Student: One aspartate on a helix of the target, a phosphopantetheine-containing protein from Gammaproteobacteria, is ringed by antibody side chains. What holds it?
The target reads: MHKHEFIALVEDFMDIKLTESAMSMQLVDLEGWDSLHAVRLLSELEMLTGHPVPIPAFLKANTLGDIHRLATLEEAL
The starting antibody Fv reads: VH: EVQLQESGPSLVKPSQTLSLTCSVTGDSVTSRYFNWIRKFPGNKLEYMGYISPRGRIRYNPSLESRISITRDTSKNQYYLQLNSVTTEDTATYFCARAYLPFTIDYWGQGTTLTVSS VL: QAVVTQESALTTSPGETVTLTCRSSTGAVTEGHNPNWVQEKPDHLFTGLIGGTDRRMPGVPARFSGSLIGDKAALTITGAQTEDEAIYFCALWQGKILVFGGGTKLTVL

Predicted complex (target, then binder):
Amino acid sequence: MHKHEFIALVEDFMDIKLTESAMSMQLVDLEGWDSLHAVRLLSELEMLTGHPVPIPAFLKANTLGDIHRLATLEEAL
Amino acid sequence: EVQLQESGPSLVKPSQTLSLTCSVTGDSVTSRYFNWIRKFPGNKLEYMGYISPRGRIRYNPSLESRISITRDTSKNQYYLQLNSVTTEDTATYFCARAYLPFTIDYWGQGTTLTVSS
Amino acid sequence: QAVVTQESALTTSPGETVTLTCRSSTGAVTEGHNPNWVQEKPDHLFTGLIGGTDRRMPGVPARFSGSLIGDKAALTITGAQTEDEAIYFCALWQGKILVFGGGTKLTVL
Repeated sequence: MHKHEFIALVEDFMDIKLTESAMSMQLVDLEGWDSLHAVRLLSELEMLTGHPVPIPAFLKANTLGDIHRLATLEEAL
Repeated sequence: EVQLQESGPSLVKPSQTLSLTCSVTGDSVTSRYFNWIRKFPGNKLEYMGYISPRGRIRYNPSLESRISITRDTSKNQYYLQLNSVTTEDTATYFCARAYLPFTIDYWGQGTTLTVSS
Repeated sequence: QAVVTQESALTTSPGETVTLTCRSSTGAVTEGHNPNWVQEKPDHLFTGLIGGTDRRMPGVPARFSGSLIGDKAALTITGAQTEDEAIYFCALWQGKILVFGGGTKLTVL
């Protein structure tokens, strides 16, 4: 999943507008973001990819870029 | 192999409600995004809306007052309802699967609907 | 609402490289528009080809590639084949909906 695909999915999911700079923005500063949105988005990404995201890795996510990395599962550790 | 098949009436009168069914085989109606798209005479395609894997629904704003998309997971089907149709709703209607709401991979055969008195 | 514009028709020959383009009335086509390309063959046979600018759908031949060229999205067919004769639609994501172009009829002679 390309960054621009992910950004567009989040924009649609949350009904907001984002720029590419939003990938580095803190999730707590993202308008409308809360733990319920996080759980729902993660669940949708897991259904799309077919792979569960480890809860410890999810809890360490601070930015949309962190979530994108987890959803792709292709990021080098 | 994923297959989508539209079914419903071929003729509807003005002011009536159009109702179409998409039957999905080779995949679950909850696995991906499932869309409705229509093709007007003259090669104009219009994206109508979708239902997400978890049941979230989004509509084209131009149709929002008249459109309803639903699904029945036990039948592996999803549905289009379009209220108060006019002759301008005459089109071929397609169901389609998408990896993302904006990335369409599989299309149905289409079903042609005519709105006429 | 954006208007998405494509060439109405193009002609190519077997083995040639042809590029179809897709432009938006609102300005340059960007990665954020997530350009899609769809093929229509006779009897309403639609096949998804490309999504997210350059992501080839499963089973799509490698001769189909997507890119951004200048201010436009592009579909390139490298080594066109006679079975590639079809109508090609692009679609651009506009935040809530896809907006489709009018389609390009590709003739392979």

Tutor: That is target D12, met by heavy Y50, R56 and R58 and by light W93. Numbering runs sequentially along each chain, and antibody residues are marked heavy or light. Every structure and binding effect here is a computed prediction, not a measurement.

Student: With heavy L100→I and F102→L in CDR-H3, would the complex be more or less stable?

Tutor: Less stable, by prediction. Heavy I100 keeps target E5 but loses L9, and heavy L102 only grazes A8, where phenylalanine covered E5 and A8. Heavy Y33 also leaves target L48. Thinner packing probably explains it, and the baseline, our best design so far, stays.

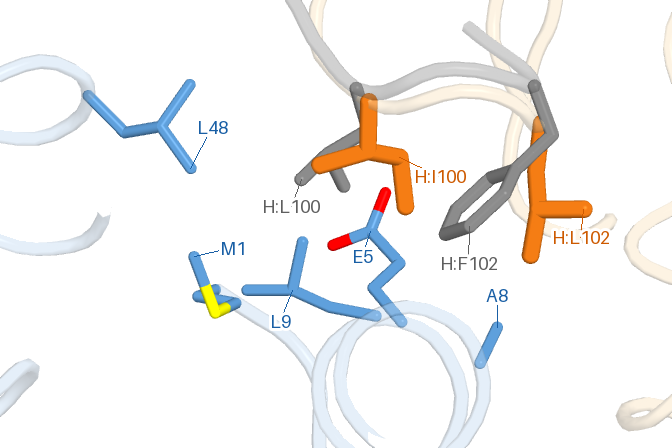
Heavy L100→I and F102→L near target E5, A8 and L9, with old side chains gray, new ones orange and target residues blue. These views use one predicted model apiece and draw its polar contacts as dashes; some don't hold up in repeat predictions, and the text doesn't count them.

Student: Do heavy R32→N and light R55→F bring stronger binding?

Tutor: No, predicted binding weakens greatly. Heavy R32 only brushed target M47 and L48, while light R55 formed a salt bridge with E5, which phenylalanine cannot do. That is a plausible cause, but the modelled placement is too uncertain to show new contacts. Both are dropped.

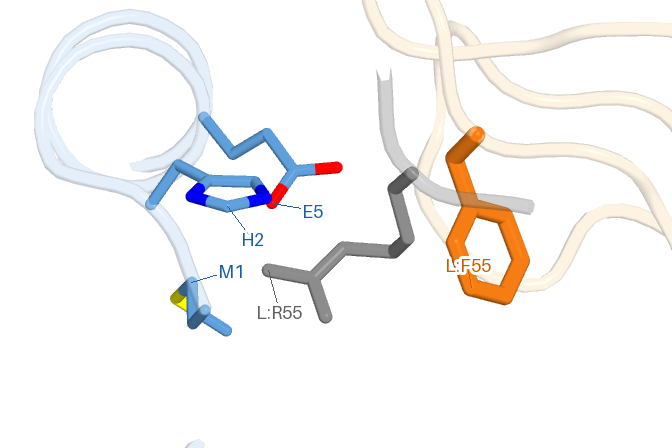
Light R55→F with target M1, H2 and E5.

Student: Does binding rise after light E31→K and G95→D?

Tutor: No, the prediction stays flat. Light K31 rests against target H4 as the glutamate did, suggesting that charge matters little there. Light G95 hardly reached target D12, and the aspartate finds no lasting partner. The baseline stands.

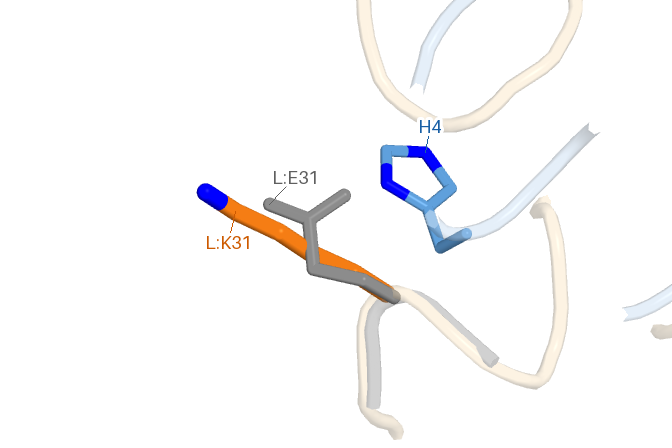
Light E31→K beside target H4.

Student: What's the binding outcome of heavy T30→N and R56→P?

Tutor: A predicted reduction. Heavy position 30 skims target M47 either way. Heavy R56, in CDR-H2, paired with both D12 and E44 and lay against F13, whereas proline only grazes R40. Those lost salt bridges likely outweigh new contacts from heavy R32 and P53, so neither mutation stays.

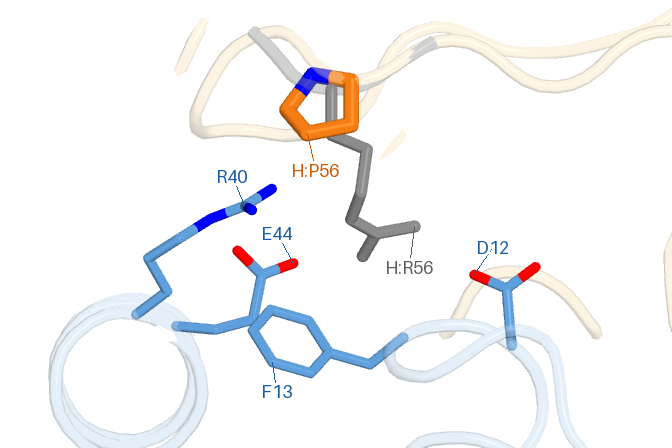
Heavy R56→P with target D12, F13, R40 and E44.

Student: Would light G32→R and W93→R leave binding unaffected?

Tutor: No, binding is expected to rise. In CDR-L1, glycine scarcely met target H4, but arginine reaches I7, bonds to the L18 backbone and forms a salt bridge with E11. Light R93, in CDR-L3, gives up tryptophan's packing on D12 to pair with E11 too. Engaging that acid seems to outweigh some lost CDR-H3 packing. Both enter the baseline.

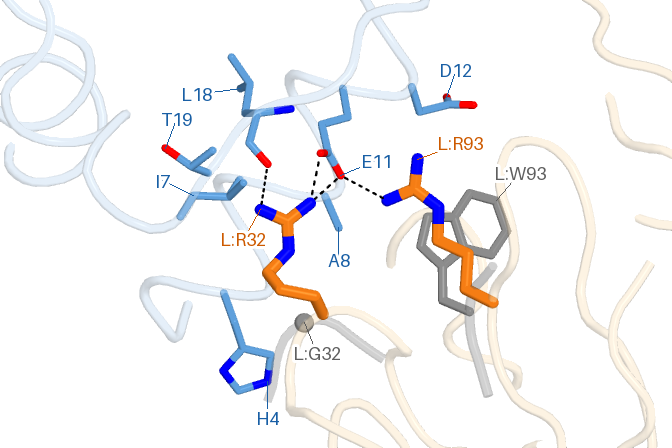
Light G32→R and W93→R with target I7, E11, D12 and L18.

Student: Would light K96→L make the complex more or less stable?

Tutor: About equally stable, as modelled. Light position 96 trades a salt bridge with target D15 for packing against D12. The two may roughly offset each other. Lysine stays.

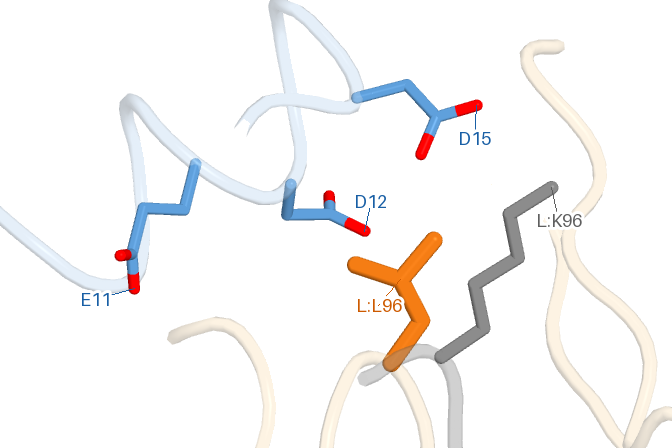
Light K96→L with target E11, D12 and D15.

Student: Does light R93→F strengthen binding?

Tutor: No, computed binding weakens. The phenylalanine loses the salt bridge to target E11 and makes no steady contact in return, while light K96 parts from D15. This single mutation suggests that the acidic patch suits a positive side chain better than a nonpolar ring. Arginine remains.

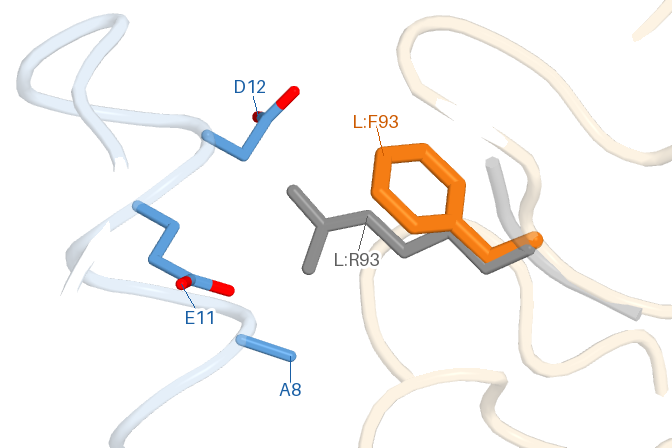
Light R93→F with target A8, E11 and D12.

Student: Does binding rise after heavy R32→L and light G52→T?

Tutor: No, it is predicted to fall. In this baseline heavy R32 lies against target L48 and hydrogen-bonds to its backbone; leucine's side chain cannot make that bond and hardly reaches. Light T52 swaps glycine's backbone bond to target H4 for a hydrogen bond and packing with E5, and heavy L100 loses M1. Either mutation could be responsible, and both are set aside.

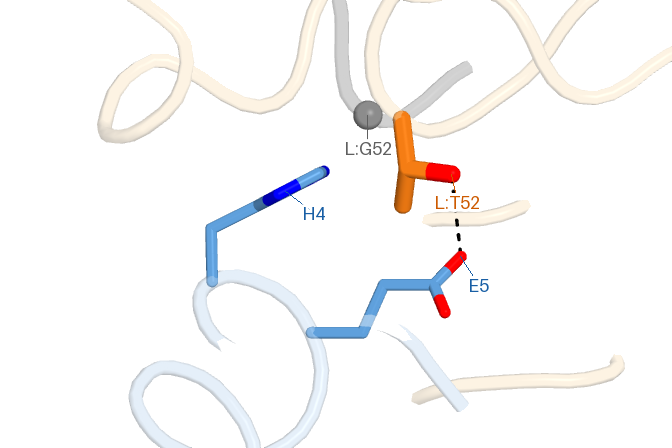
Light G52→T with target H4 and E5.

Student: What comes of light G52→L and R55→K, both in CDR-L2?

Tutor: A large reduction in predicted binding. Light L52 presses on target E5 and, like threonine, loses the backbone bond to H4. Light K55 keeps a positive charge, yet bonds to H2 instead of pairing with E5. Perhaps bulk at 52 crowds E5, or lysine cannot match arginine's reach. The baseline holds.

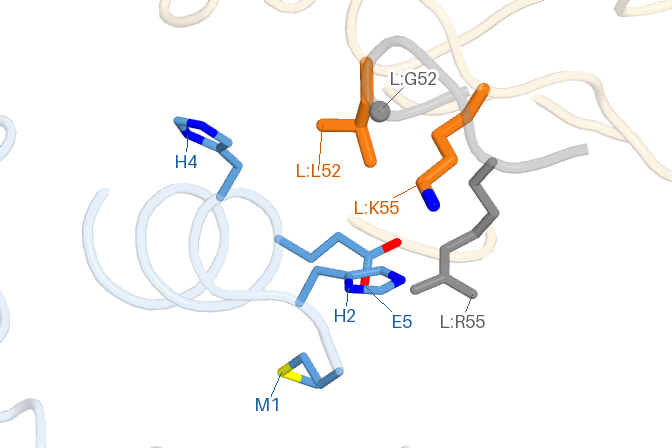
Light G52→L and R55→K with target H2, H4 and E5.

Student: Would heavy P101→I leave binding unaffected?

Tutor: No, modelled binding rises. Proline sat against target L9 and D12, and isoleucine covers A8 as well. Heavy Y33 gains a hydrogen bond to D12, and heavy Y50 packs against it. The branched hydrophobic side chain probably fits this helix face more fully, and it joins the baseline.

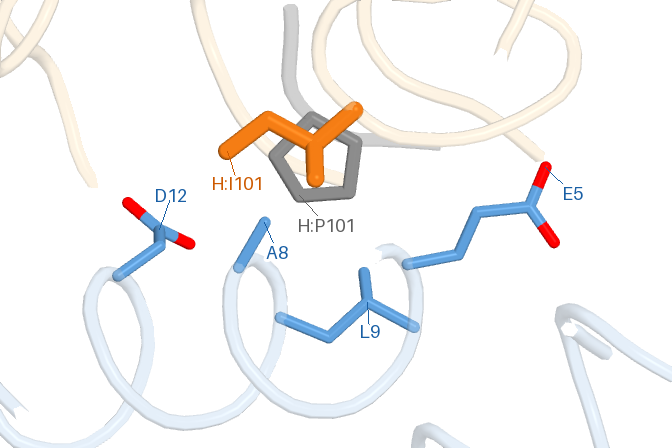
Heavy P101→I with target A8, L9 and D12.

Student: With heavy Y33→S in CDR-H1, is the complex more or less stable?

Tutor: Less stable, in the prediction. The tyrosine lay against target L9 and D12 and hydrogen-bonded to D12 and E44. Serine has a hydroxyl too, but is apparently too short to hold any of them. Tyrosine is retained.

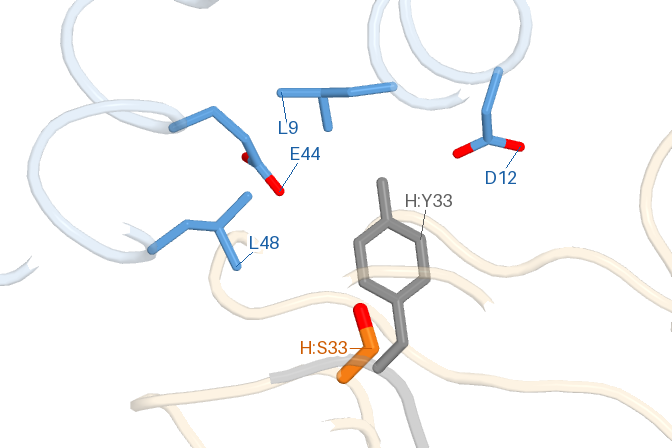
Heavy Y33→S with target L9, D12, E44 and L48.

Student: Do heavy R32→V and light E31→I give stronger binding?

Tutor: No, predicted binding is far weaker. Heavy R32 hydrogen-bonded to the target L48 backbone, and light E31 to H4. Neither nonpolar replacement can supply such a bond, but no reliable docked arrangement emerges, so the cause stays uncertain. Neither is kept.

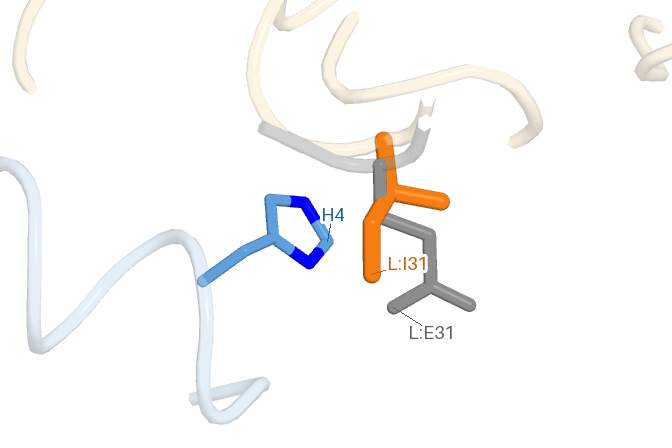
Light E31→I with target H4.

Student: Does binding rise after heavy R54→G and light N34→H?

Tutor: Yes, it is predicted to rise. Heavy R54 packed against target R40 and E44, putting two positive charges close together; glycine removes that likely repulsion and only brushes E44. Light N34 had little contact with target H4 or E5, whereas histidine rests on H4 and bonds to its backbone. Heavy F102 regains A8, though heavy Y33 loses its bond to E44. Either mutation may help, and both go into the baseline.

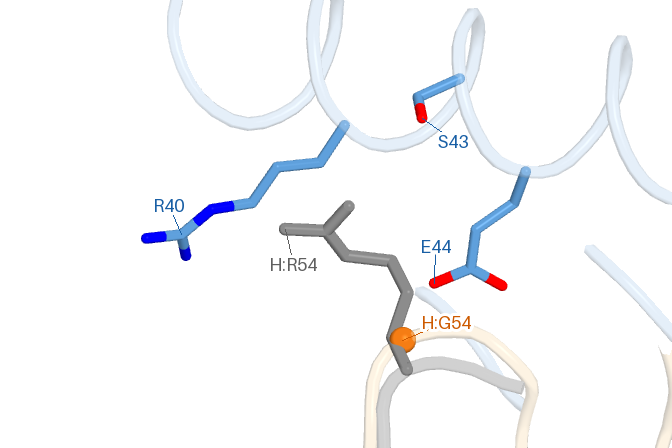
Heavy R54→G with target R40, S43 and E44.

Student: What's the outcome of light T53→A and M57→F?

Tutor: No meaningful shift in computed binding. Neither CDR-L2 position touches the target steadily, before or after, which probably explains it. The baseline is unchanged.

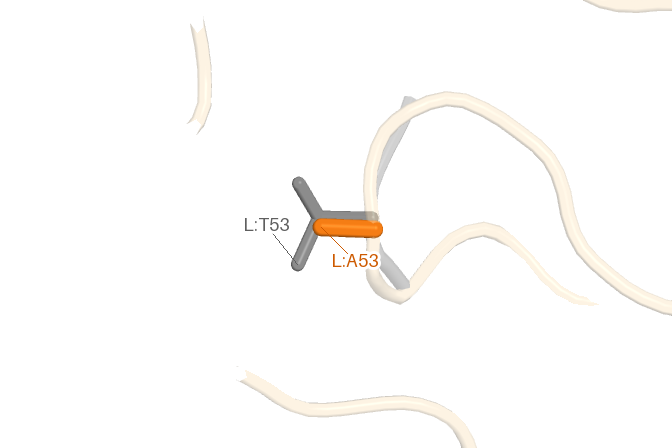
Light T53→A, with no target residue close enough to draw.

Student: Would light T53→A alone leave binding unaffected?

Tutor: Yes, predicted binding is essentially unaffected. Alanine stays clear of the target, as threonine does, so the previous step is unlikely to hide two opposing effects. Threonine stays.

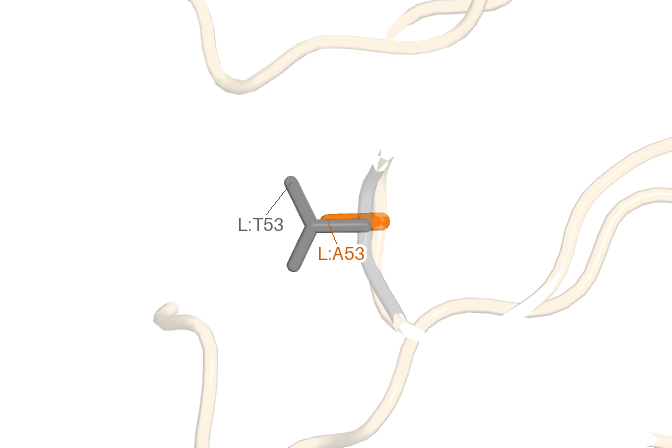
Light T53→A alone, with no target residue near enough to show.

Student: Which design comes out best?

Tutor: The one carrying light G32→R, N34→H and W93→R with heavy R54→G and P101→I. Its interface is confidently modelled, and its predicted binding is far better than at the start.
Its sequence is: VH: EVQLQESGPSLVKPSQTLSLTCSVTGDSVTSRYFNWIRKFPGNKLEYMGYISPGGRIRYNPSLESRISITRDTSKNQYYLQLNSVTTEDTATYFCARAYLIFTIDYWGQGTTLTVSS VL: QAVVTQESALTTSPGETVTLTCRSSTGAVTERHHPNWVQEKPDHLFTGLIGGTDRRMPGVPARFSGSLIGDKAALTITGAQTEDEAIYFCALRQGKILVFGGGTKLTVL

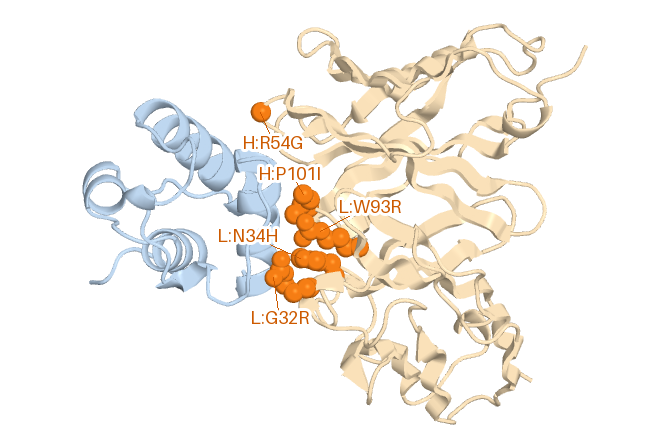
The final complex, with the target pale blue, the binder pale orange and side chains that differ from the start as orange spheres.

Student: So what does this target want from a binder?

Tutor: The predictions favor arginines facing its acids: heavy R56 and R58 at target D12, with R56 also reaching E44, light R32 and R93 at E11, and light R55 at E5. They favor tyrosines at heavy 33 and 50 to pack and hydrogen-bond at D12, and hydrophobic heavy L100, I101 and F102 along the helix from target E5 to D12. At the edges, heavy R32 and light H34 bond to the backbones of target L48 and H4, though neither is tested alone.

The predictions argue against shrinking heavy Y33 or putting phenylalanine at light 93. Less certainly, since these mutations come in pairs, they argue against replacing heavy R32, heavy R56 or light R55, enlarging light G52, or placing a positive charge beside target R40. Light positions 53, 57 and 96 appear tolerant of the substitutions tried.